# Varying a nanobody against a Moritella DUF6957 protein

A tyrosine on a β-strand marks this site on a DUF6957 family protein from Moritella, offering a binder an aromatic ring, a hydroxyl and backbone groups for hydrogen bonding. The site also includes a methionine, several other hydrophobic residues and a few charges.

Target sequence: MITEIKDWYIVDVYKDKLFEERIGKVLWGIVIHDEQGRFKTGDYVCTSRLLKISPEKREAYTRTGSSYLLHGSGERVGIAHDDLAIISMGVSPSELDCIKNGFD

Starting nanobody: QVQLQESGGGLVQAGGSLRLSCAASGSISSFASVGWYRQAPGKQRELVAVIAGDTILYLDSVKGRFTISRDNAKNTVYLQMDSLRPEDTAVYYCNARGGGGSRRQYWGQGTQVTVSS

Computed backbone of the complex, before any changes:
């Protein structure tokens, strides 16, 4: 059960905006292909909590048993826990960063 | 399948106002987020305003001048644009995104906003 994504982000989720305590990681990206047909090409995905990620193998696994194949380049970003809901609703991490210049 | 239709664009002098509307063919209360993007000639499309759950966010350059809202009864999303500037000239796109098990993204066809000096 593999979902292939592009334009992906490894998102470190921190307890608060001090960025001192990471409480988990999620993956955000745009679907290229999904073996199960759960997603269509172009859908956004914000995963459940990552269990394991191997950037050199371009693979990620969630605690819920989903597997992801990472295409092309990606980024690693950090967010405060309060912002997790926003990206889980489809706002990309880069869009969130740009728009939140007015929120601290 | 949901369809989004923008309206309300046009030509306006700097300092003027426009109200954009985005009519949806289905219930907008079911979307995880709704928002407005814009794309000026030769530039990348950028997020201008979004309602994501209970949170509303604005691009810094439009904060205080633009107001996003939605009317669930009319299945319509609005962008009130006040104190318009020439740099606001762009095609404005309505976007909606599903949540839960469906992560579909829906885009309108765009409406042109032109602000003359």
């Amino acid at each position: 059960m593999i979902t292939e994504i592009k334009d992906w982000y490894i998102v470190d989720v921190y307890k608060d905006k001090l960025f001192e305590e990471r409480i988990g990681k999620v993956l955000w990206g745009i679907v290229i292909h999904d073996e199960q047909g759960r997603f269509k090409t172009g859908d956004y995905v914000c995963t459940s909590r990552l269990l394991k990620i191997s950037p050199e193998k371009r693979e990620a696994y969630t605690r819920t048993g989903s597997s992801y194949l990472l295409h092309g380049s990606g980024e690693r970003v950090g967010i405060a826990h309060d912002d997790l809901a926003i990206i889980s609703m489809g706002v990309s991490p880069s869009e969130l960063d740009c728009i939140k210049n007015g929120f601290d | 399948q949901v369809q989004l239709q923008e309206s309300g664009g046009g030509l306006v002098q700097a300092g003027g106002s426009l109200r954009l509307s985005c009519a949806a063919s289905g219930s907008i209360s079911s979307f995880a987020s709704v928002g407005w993007y814009r794309q000026a000639p030769g530039k990348q499309r950028e997020l201008v305003a979004v309602i994501a759950g209970d949170t509303i966010l604005y691009l810094d350059s439009v904060k205080g001048r633009f107001t996003i809202s939605r009317d669930n009864a009319k299945n319509t999303v609005y962008l009130q644009m006040d104190s318009l500037r020439p740099e606001d000239t762009a095609v404005y796109y309505c976007n909606a995104r599903g949540g839960g098990g469906s992560r579909r993204q829906y885009w309108g066809q765009g409406t042109q906003v032109t602000v003359s000096s």

All structures and binding effects here came from computation, with no measurement behind them. Residues are numbered sequentially along each chain, without an antibody numbering scheme.

In the starting model, the nanobody's CDR1 met target Met89, its CDR2 lay against target Ile86, Met89, Val91 and Ile99, and its CDR3 reached target Tyr44, Asp43 and Lys40. Each variant was made from the best design so far and compared with it. Every substitution below is in the nanobody.

## 1. G53Q/R97Y/G99Q

G53Q/R97Y/G99Q sent computed binding sharply down, and the starting design stayed. Arg97 in CDR3 had rested against target Tyr44 and Gly90 and hydrogen-bonded to the Gly90 backbone. Gly53 in CDR2 and Gly99 in CDR3 had only grazed target Met89 and Tyr44, respectively. The variant could not be placed reliably, so its contacts are unknown. Replacing glycines may have crowded the interface or restricted the loops.

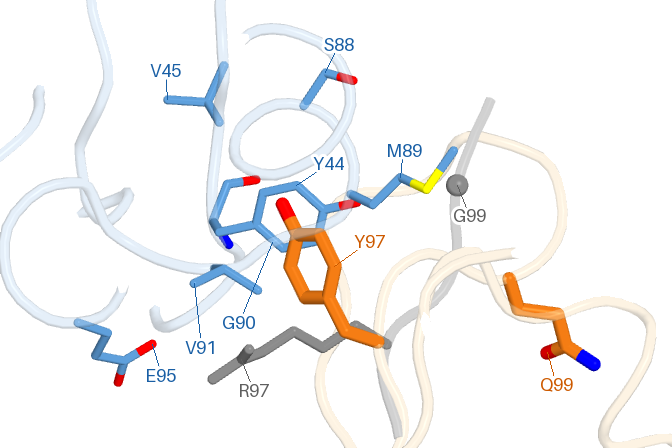
R97Y and G99Q laid onto the earlier pose near target Tyr44, Gly90 and Glu95, with old side chains gray, new ones orange and target residues blue. Here and below, any dashes link polar atoms that lie close in one sampled model; the description keeps to bonds found in a majority of the models.

## 2. G53Y/G98T

With G53Y/G98T, computed binding fell far below that of the starting design, and no dependable pose emerged. Gly98 had made a backbone hydrogen bond to target Tyr44, while Gly53 sat at the edge of target Met89. Glycine permits backbone angles that strain other residues, so either replacement might have distorted its loop.

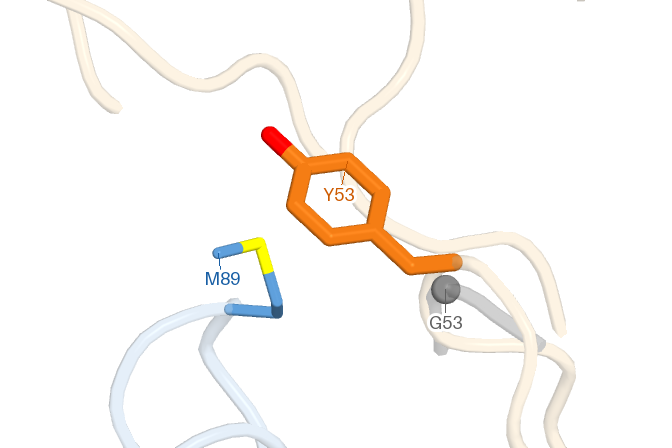
G53Y beside target Met89.

## 3. A32Y/R103T

A32Y/R103T raised computed binding and became the best design so far. In CDR1, Tyr32 lay against target Met89 as alanine had, and a ring can offer methionine more surface than a methyl group. In CDR3, Thr103 kept the backbone pairing and packing with target Tyr44 and added a hydrogen bond to that residue's backbone, which a short hydroxyl side chain is well placed to make.

The gain came despite losing arginine's contacts with target Phe39 and Asp43 and the hydrogen bond from nanobody Gly98. Either substitution, or both, could have been responsible.

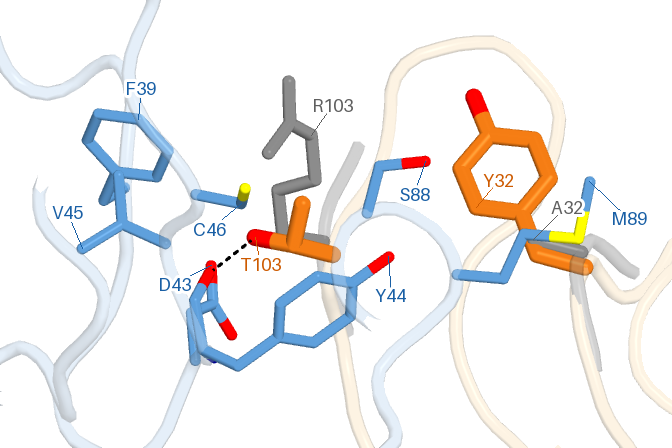
R103T and A32Y with target Phe39, Asp43, Tyr44 and Met89.

## 4. Y32N/T103Y

Computed binding went down with Y32N/T103Y, and the pair was dropped. Asn32 still touched target Met89 and gained a hydrogen bond to target Tyr44. Tyr103 kept the backbone pairing, reached target Phe39 and Asp43, and hydrogen-bonded to target Arg38, but lacked threonine's extra bond to the Tyr44 backbone. The new contacts apparently did not make up for losing that bond, the ring at 32, or both.

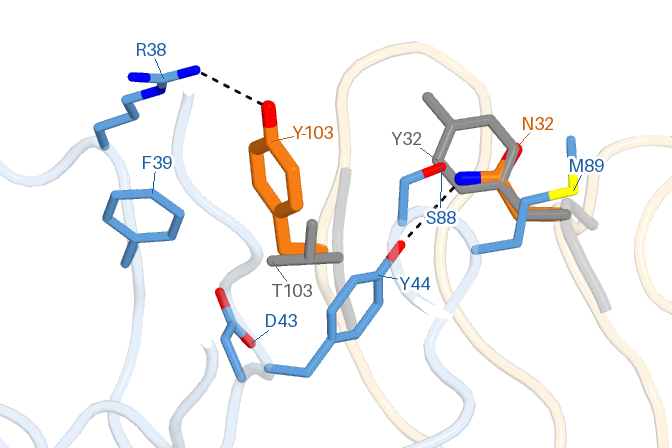
T103Y and Y32N with target Arg38, Phe39, Tyr44 and Met89.

## 5. L57F/Y58F/R97K

L57F/Y58F/R97K took computed binding up, and all three substitutions were carried forward. In CDR2, Phe57 retained leucine's contacts with target Ile86 and Ile99 and extended to Lys100 and Asn101. Where Tyr58 had hardly reached target Ile99, Phe58 paired its backbone with target Lys100 and lay against Gly102. Nearby, framework Asp60 gained a backbone hydrogen bond with target Cys98, and framework Lys63 a salt bridge with target Asp104.

Lys97 stayed against target Tyr44 and Gly90 but lacked arginine's hydrogen bond to Gly90 and its salt bridge, in the preceding design, with Glu95. Nanobody Ser33 and Val50 also lost packing on target Met89 and Val91, respectively. Strand-like pairing along the target's C-terminal segment plausibly outweighed these losses.

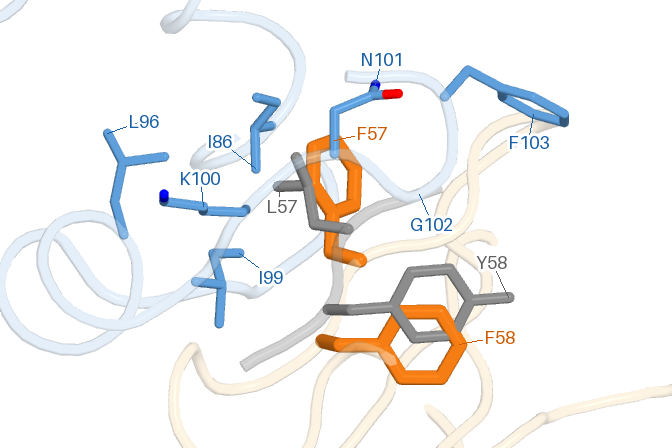
L57F and Y58F with target Ile86, Ile99, Lys100, Asn101 and Gly102.

## 6. F57I/F58G

F57I/F58G lowered computed binding and was not kept. Ile57 touched target Val91 and Ile99 but missed Ile86, Lys100 and Asn101, and Gly58 lost the pairing with Lys100. The neighbors let go too: nanobody Ile56 and Asp60 lost backbone bonds to target Gly102 and Cys98, and nanobody Leu59 left Cys98. This suggests that side chains can help hold a backbone in position to pair.

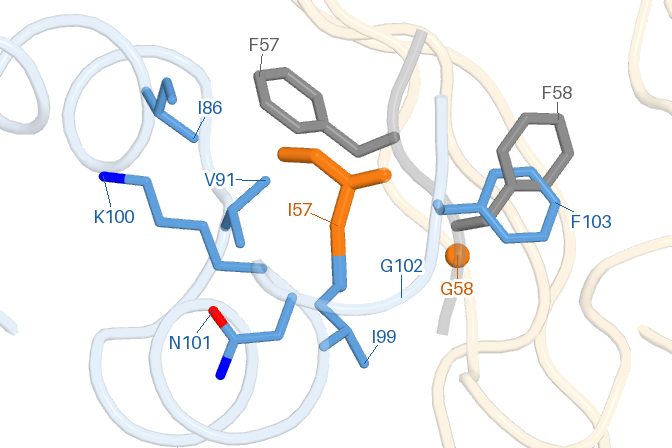
F57I and F58G with target Ile86, Val91, Ile99 and Lys100.

## 7. F57L/L59A

A large drop in computed binding followed F57L/L59A, with no trustworthy placement on the target. Both substitutions trimmed hydrophobic side chains in CDR2: Phe57 had covered target Ile86 and Ile99 through Asn101, and Leu59 had rested on target Cys98. Leucine at 57 had allowed a pose in earlier designs, so Ala59 or the combination may have been the difficulty.

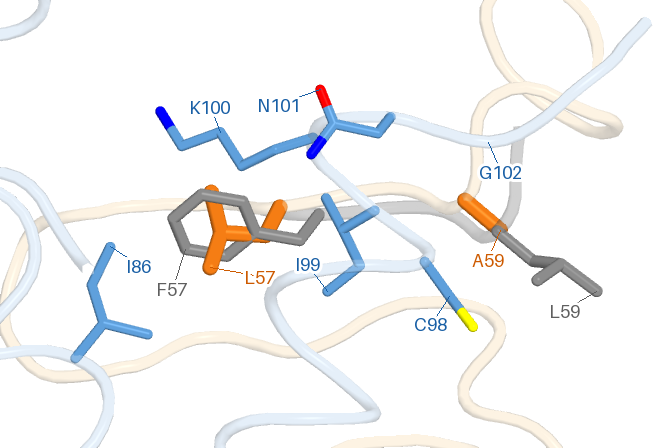
F57L and L59A with target Ile86, Cys98 and Ile99.

## 8. F57L/F58Y/T103R

F57L/F58Y/T103R restored three starting residues, and computed binding went down. Leu57 reached only target Ile86 and Ile99, Tyr58 lost the pairing with target Lys100, and the flanking backbone bonds disappeared again. Arg103 touched target Phe39 but lacked threonine's extra bond to Tyr44. Nanobody Val50 regained target Val91, apparently too little to compensate. Lys97 was still present, so it was not enough to sustain the CDR2 pairing.

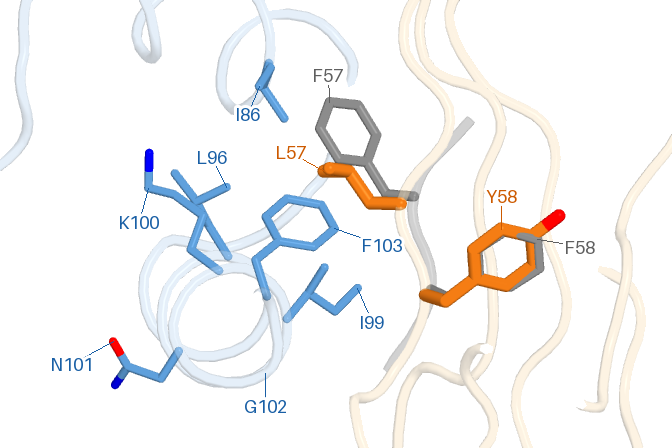
F57L and F58Y with target Ile86, Ile99, Lys100 and Gly102.

## 9. F57L/K97R/T103R

Computed binding fell steeply for F57L/K97R/T103R. With Phe58 retained, Leu57 touched the same target residues as phenylalanine had, and Arg97 recovered its bonds to target Gly90 and Glu95. However, Arg103 lost both hydrogen bonds to the target Tyr44 backbone, and nanobody Asp60 lost its bond with target Cys98. Weaker backbone pairing in both regions may have contributed, although the contacts do not fully explain so large a fall.

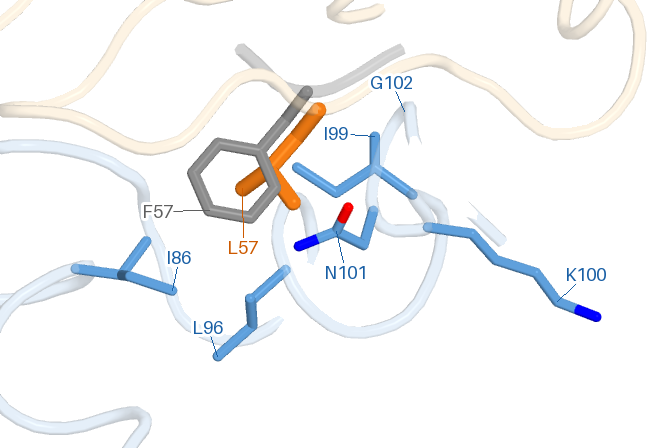
F57L with target Ile86, Ile99, Lys100 and Asn101.

## 10. Y32F/L59Y/R104D

Y32F/L59Y/R104D brought computed binding down heavily and left the pose unresolved. Tyr32, beside target Met89, lost only a hydroxyl, while Leu59, on target Cys98, became bulkier. In CDR3, Arg104 had touched target Lys40 and formed a salt bridge with Asp43. Aspartate would put like charges together there, a plausible cost that cannot be separated from the other changes.

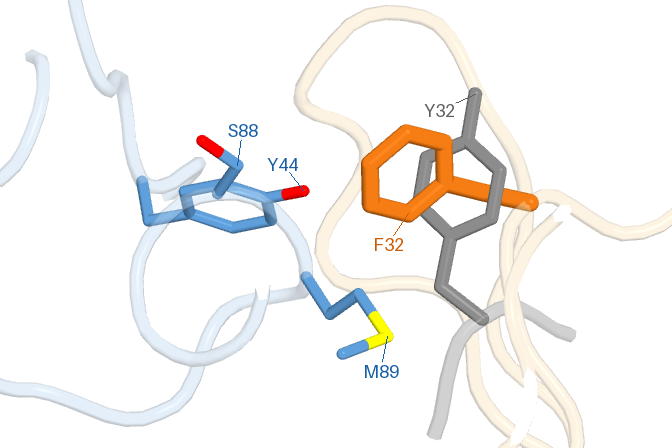
Y32F with target Tyr44, Ser88 and Met89.

## 11. Y32W/F57S/F58V

For Y32W/F57S/F58V, computed binding went far down, and the complex could not be modelled with confidence. Tryptophan enlarged the ring that had met target Met89, while serine and valine removed both rings along target Ile99 through Gly102. A small polar serine would probably cover target Ile86 and Ile99 poorly.

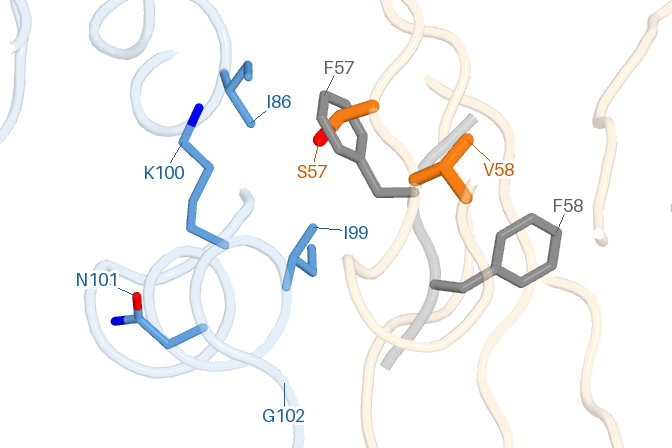
F57S and F58V with target Ile86, Ile99, Lys100 and Gly102.

## 12. S33N/G53A/I56V

The modest chemical changes of S33N/G53A/I56V caused a large fall in computed binding, without a reliable pose. Ser33 had hydrogen-bonded to the target Met89 backbone, and Ile56 had paired with target Gly102 through backbone atoms that valine also has. Like both earlier variants replacing Gly53, this one fared badly, hinting that the position needs glycine's size or flexibility.

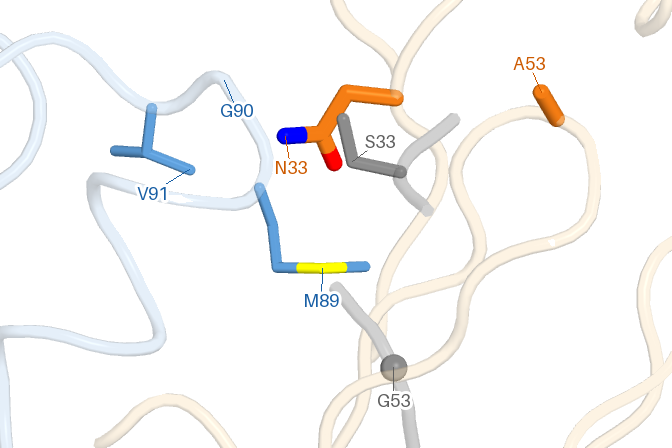
S33N and G53A with target Met89, Gly90 and Val91.

## 13. K97Q/R104E

K97Q/R104E greatly reduced computed binding, leaving the nanobody's placement uncertain. Lys97 had lain against target Tyr44 and Gly90, and Arg104 had paired with target Asp43. The variant removed two positive charges from CDR3 and added a negative one, probably a poor match for a site containing Asp43 and Glu95.

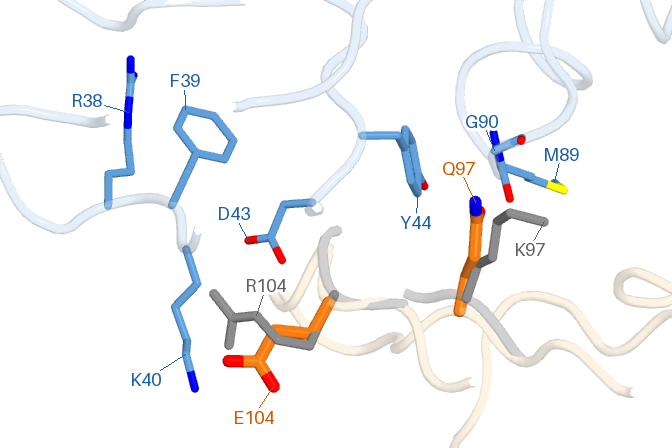
K97Q and R104E laid onto the earlier pose near target Lys40, Asp43, Tyr44 and Gly90.

## 14. F57D/T103K/R104Y

Computed binding dropped a long way with F57D/T103K/R104Y, which yielded no credible pose. Aspartate put a charge where Phe57 had covered two target isoleucines. Lysine removed the Thr103 hydroxyl near target Tyr44, and tyrosine could not reproduce the Arg104 salt bridge with target Asp43. Any of these might have hurt.

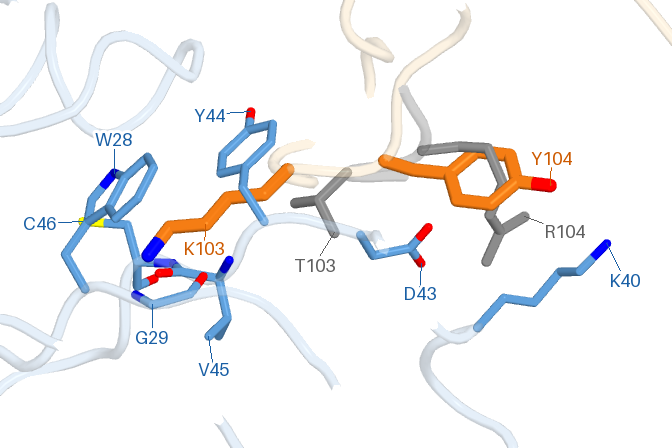
R104Y and T103K laid onto the earlier pose near target Lys40, Asp43 and Tyr44.

## 15. S33I/Q105T

With S33I/Q105T, computed binding went sharply down and no clear pose was found. Ser33 and CDR3 Gln105 had hydrogen-bonded to the backbones of target Met89 and Gly42, respectively. Isoleucine has no polar group for such a bond, and threonine may be too short to stand in for glutamine.

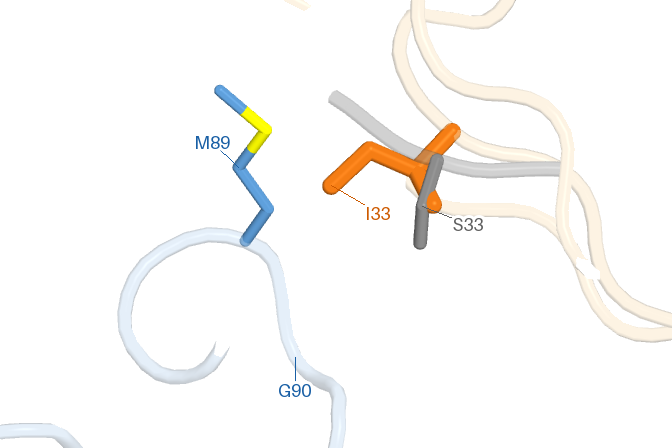
S33I laid onto the earlier pose beside target Met89 and Gly90.

## 16. L59W/K97D/R104D

L59W/K97D/R104D pushed computed binding far down, again without a dependable model. Tryptophan added bulk where Leu59 had met target Cys98. The aspartates reversed the charges of Lys97, beside target Tyr44 and Gly90, and Arg104, the partner of target Asp43. Repulsion from the site's acidic residues is a plausible contributor.

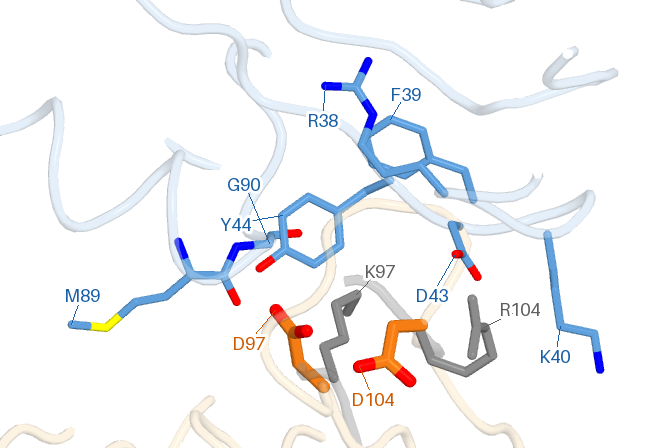
K97D and R104D laid onto the earlier pose near target Lys40, Asp43, Tyr44 and Gly90.

## 17. F58L/L59D

After F58L/L59D, computed binding was much lower and the binding mode unclear. Phe58 had paired with target Lys100 and rested on Gly102, while Leu59 had covered target Cys98. Losing the ring and placing a charge at a hydrophobic contact may have unsettled this stretch of CDR2.

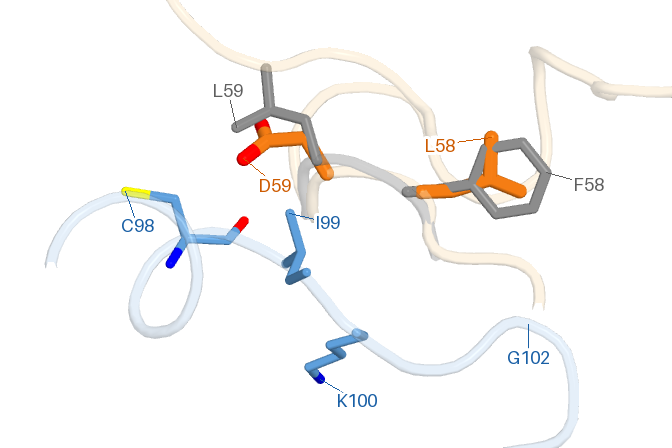
F58L and L59D with target Cys98, Ile99, Lys100 and Gly102.

## What the predictions favor

The best design overall was variant 5, carrying A32Y/L57F/Y58F/R97K/R103T. Its computed binding was above that of the start, and its interface was predicted with moderate confidence.

Final nanobody: QVQLQESGGGLVQAGGSLRLSCAASGSISSFYSVGWYRQAPGKQRELVAVIAGDTIFFLDSVKGRFTISRDNAKNTVYLQMDSLRPEDTAVYYCNAKGGGGSTRQYWGQGTQVTVSS

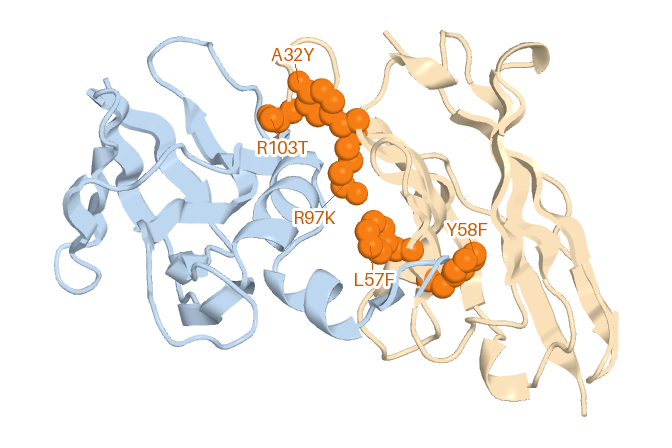
The whole final complex, with the target pale blue, the nanobody pale orange and side chains that differ from the start shown as orange spheres.

Because substitutions always came in groups, the preference at any one position is an inference. The predictions favor backbone pairing in two regions of the target. Along target Cys98 through Gly102, that came with phenylalanines at nanobody positions 57 and 58, the first covering target Ile86 and Ile99, and a medium-sized hydrophobic leucine at 59. At target Tyr44, it came with a small hydroxyl-bearing threonine at nanobody position 103.

Around those regions, the predictions favor nanobody Tyr32 against target Met89, Lys97 against target Tyr44 and Gly90, and positive Arg104 opposite target Asp43. Polar nanobody residues Ser33, Tyr37 and Gln105 supplied hydrogen bonds to target Met89, Glu95 and Gly42, respectively, although Tyr37 was never varied.

The predictions argue against replacing nanobody Gly53, shrinking or charging positions 57 to 59, enlarging 59, or putting acidic residues at 97 and 104. They also give little reason to trade hydrogen bonds to the target's backbone for extra side-chain contacts.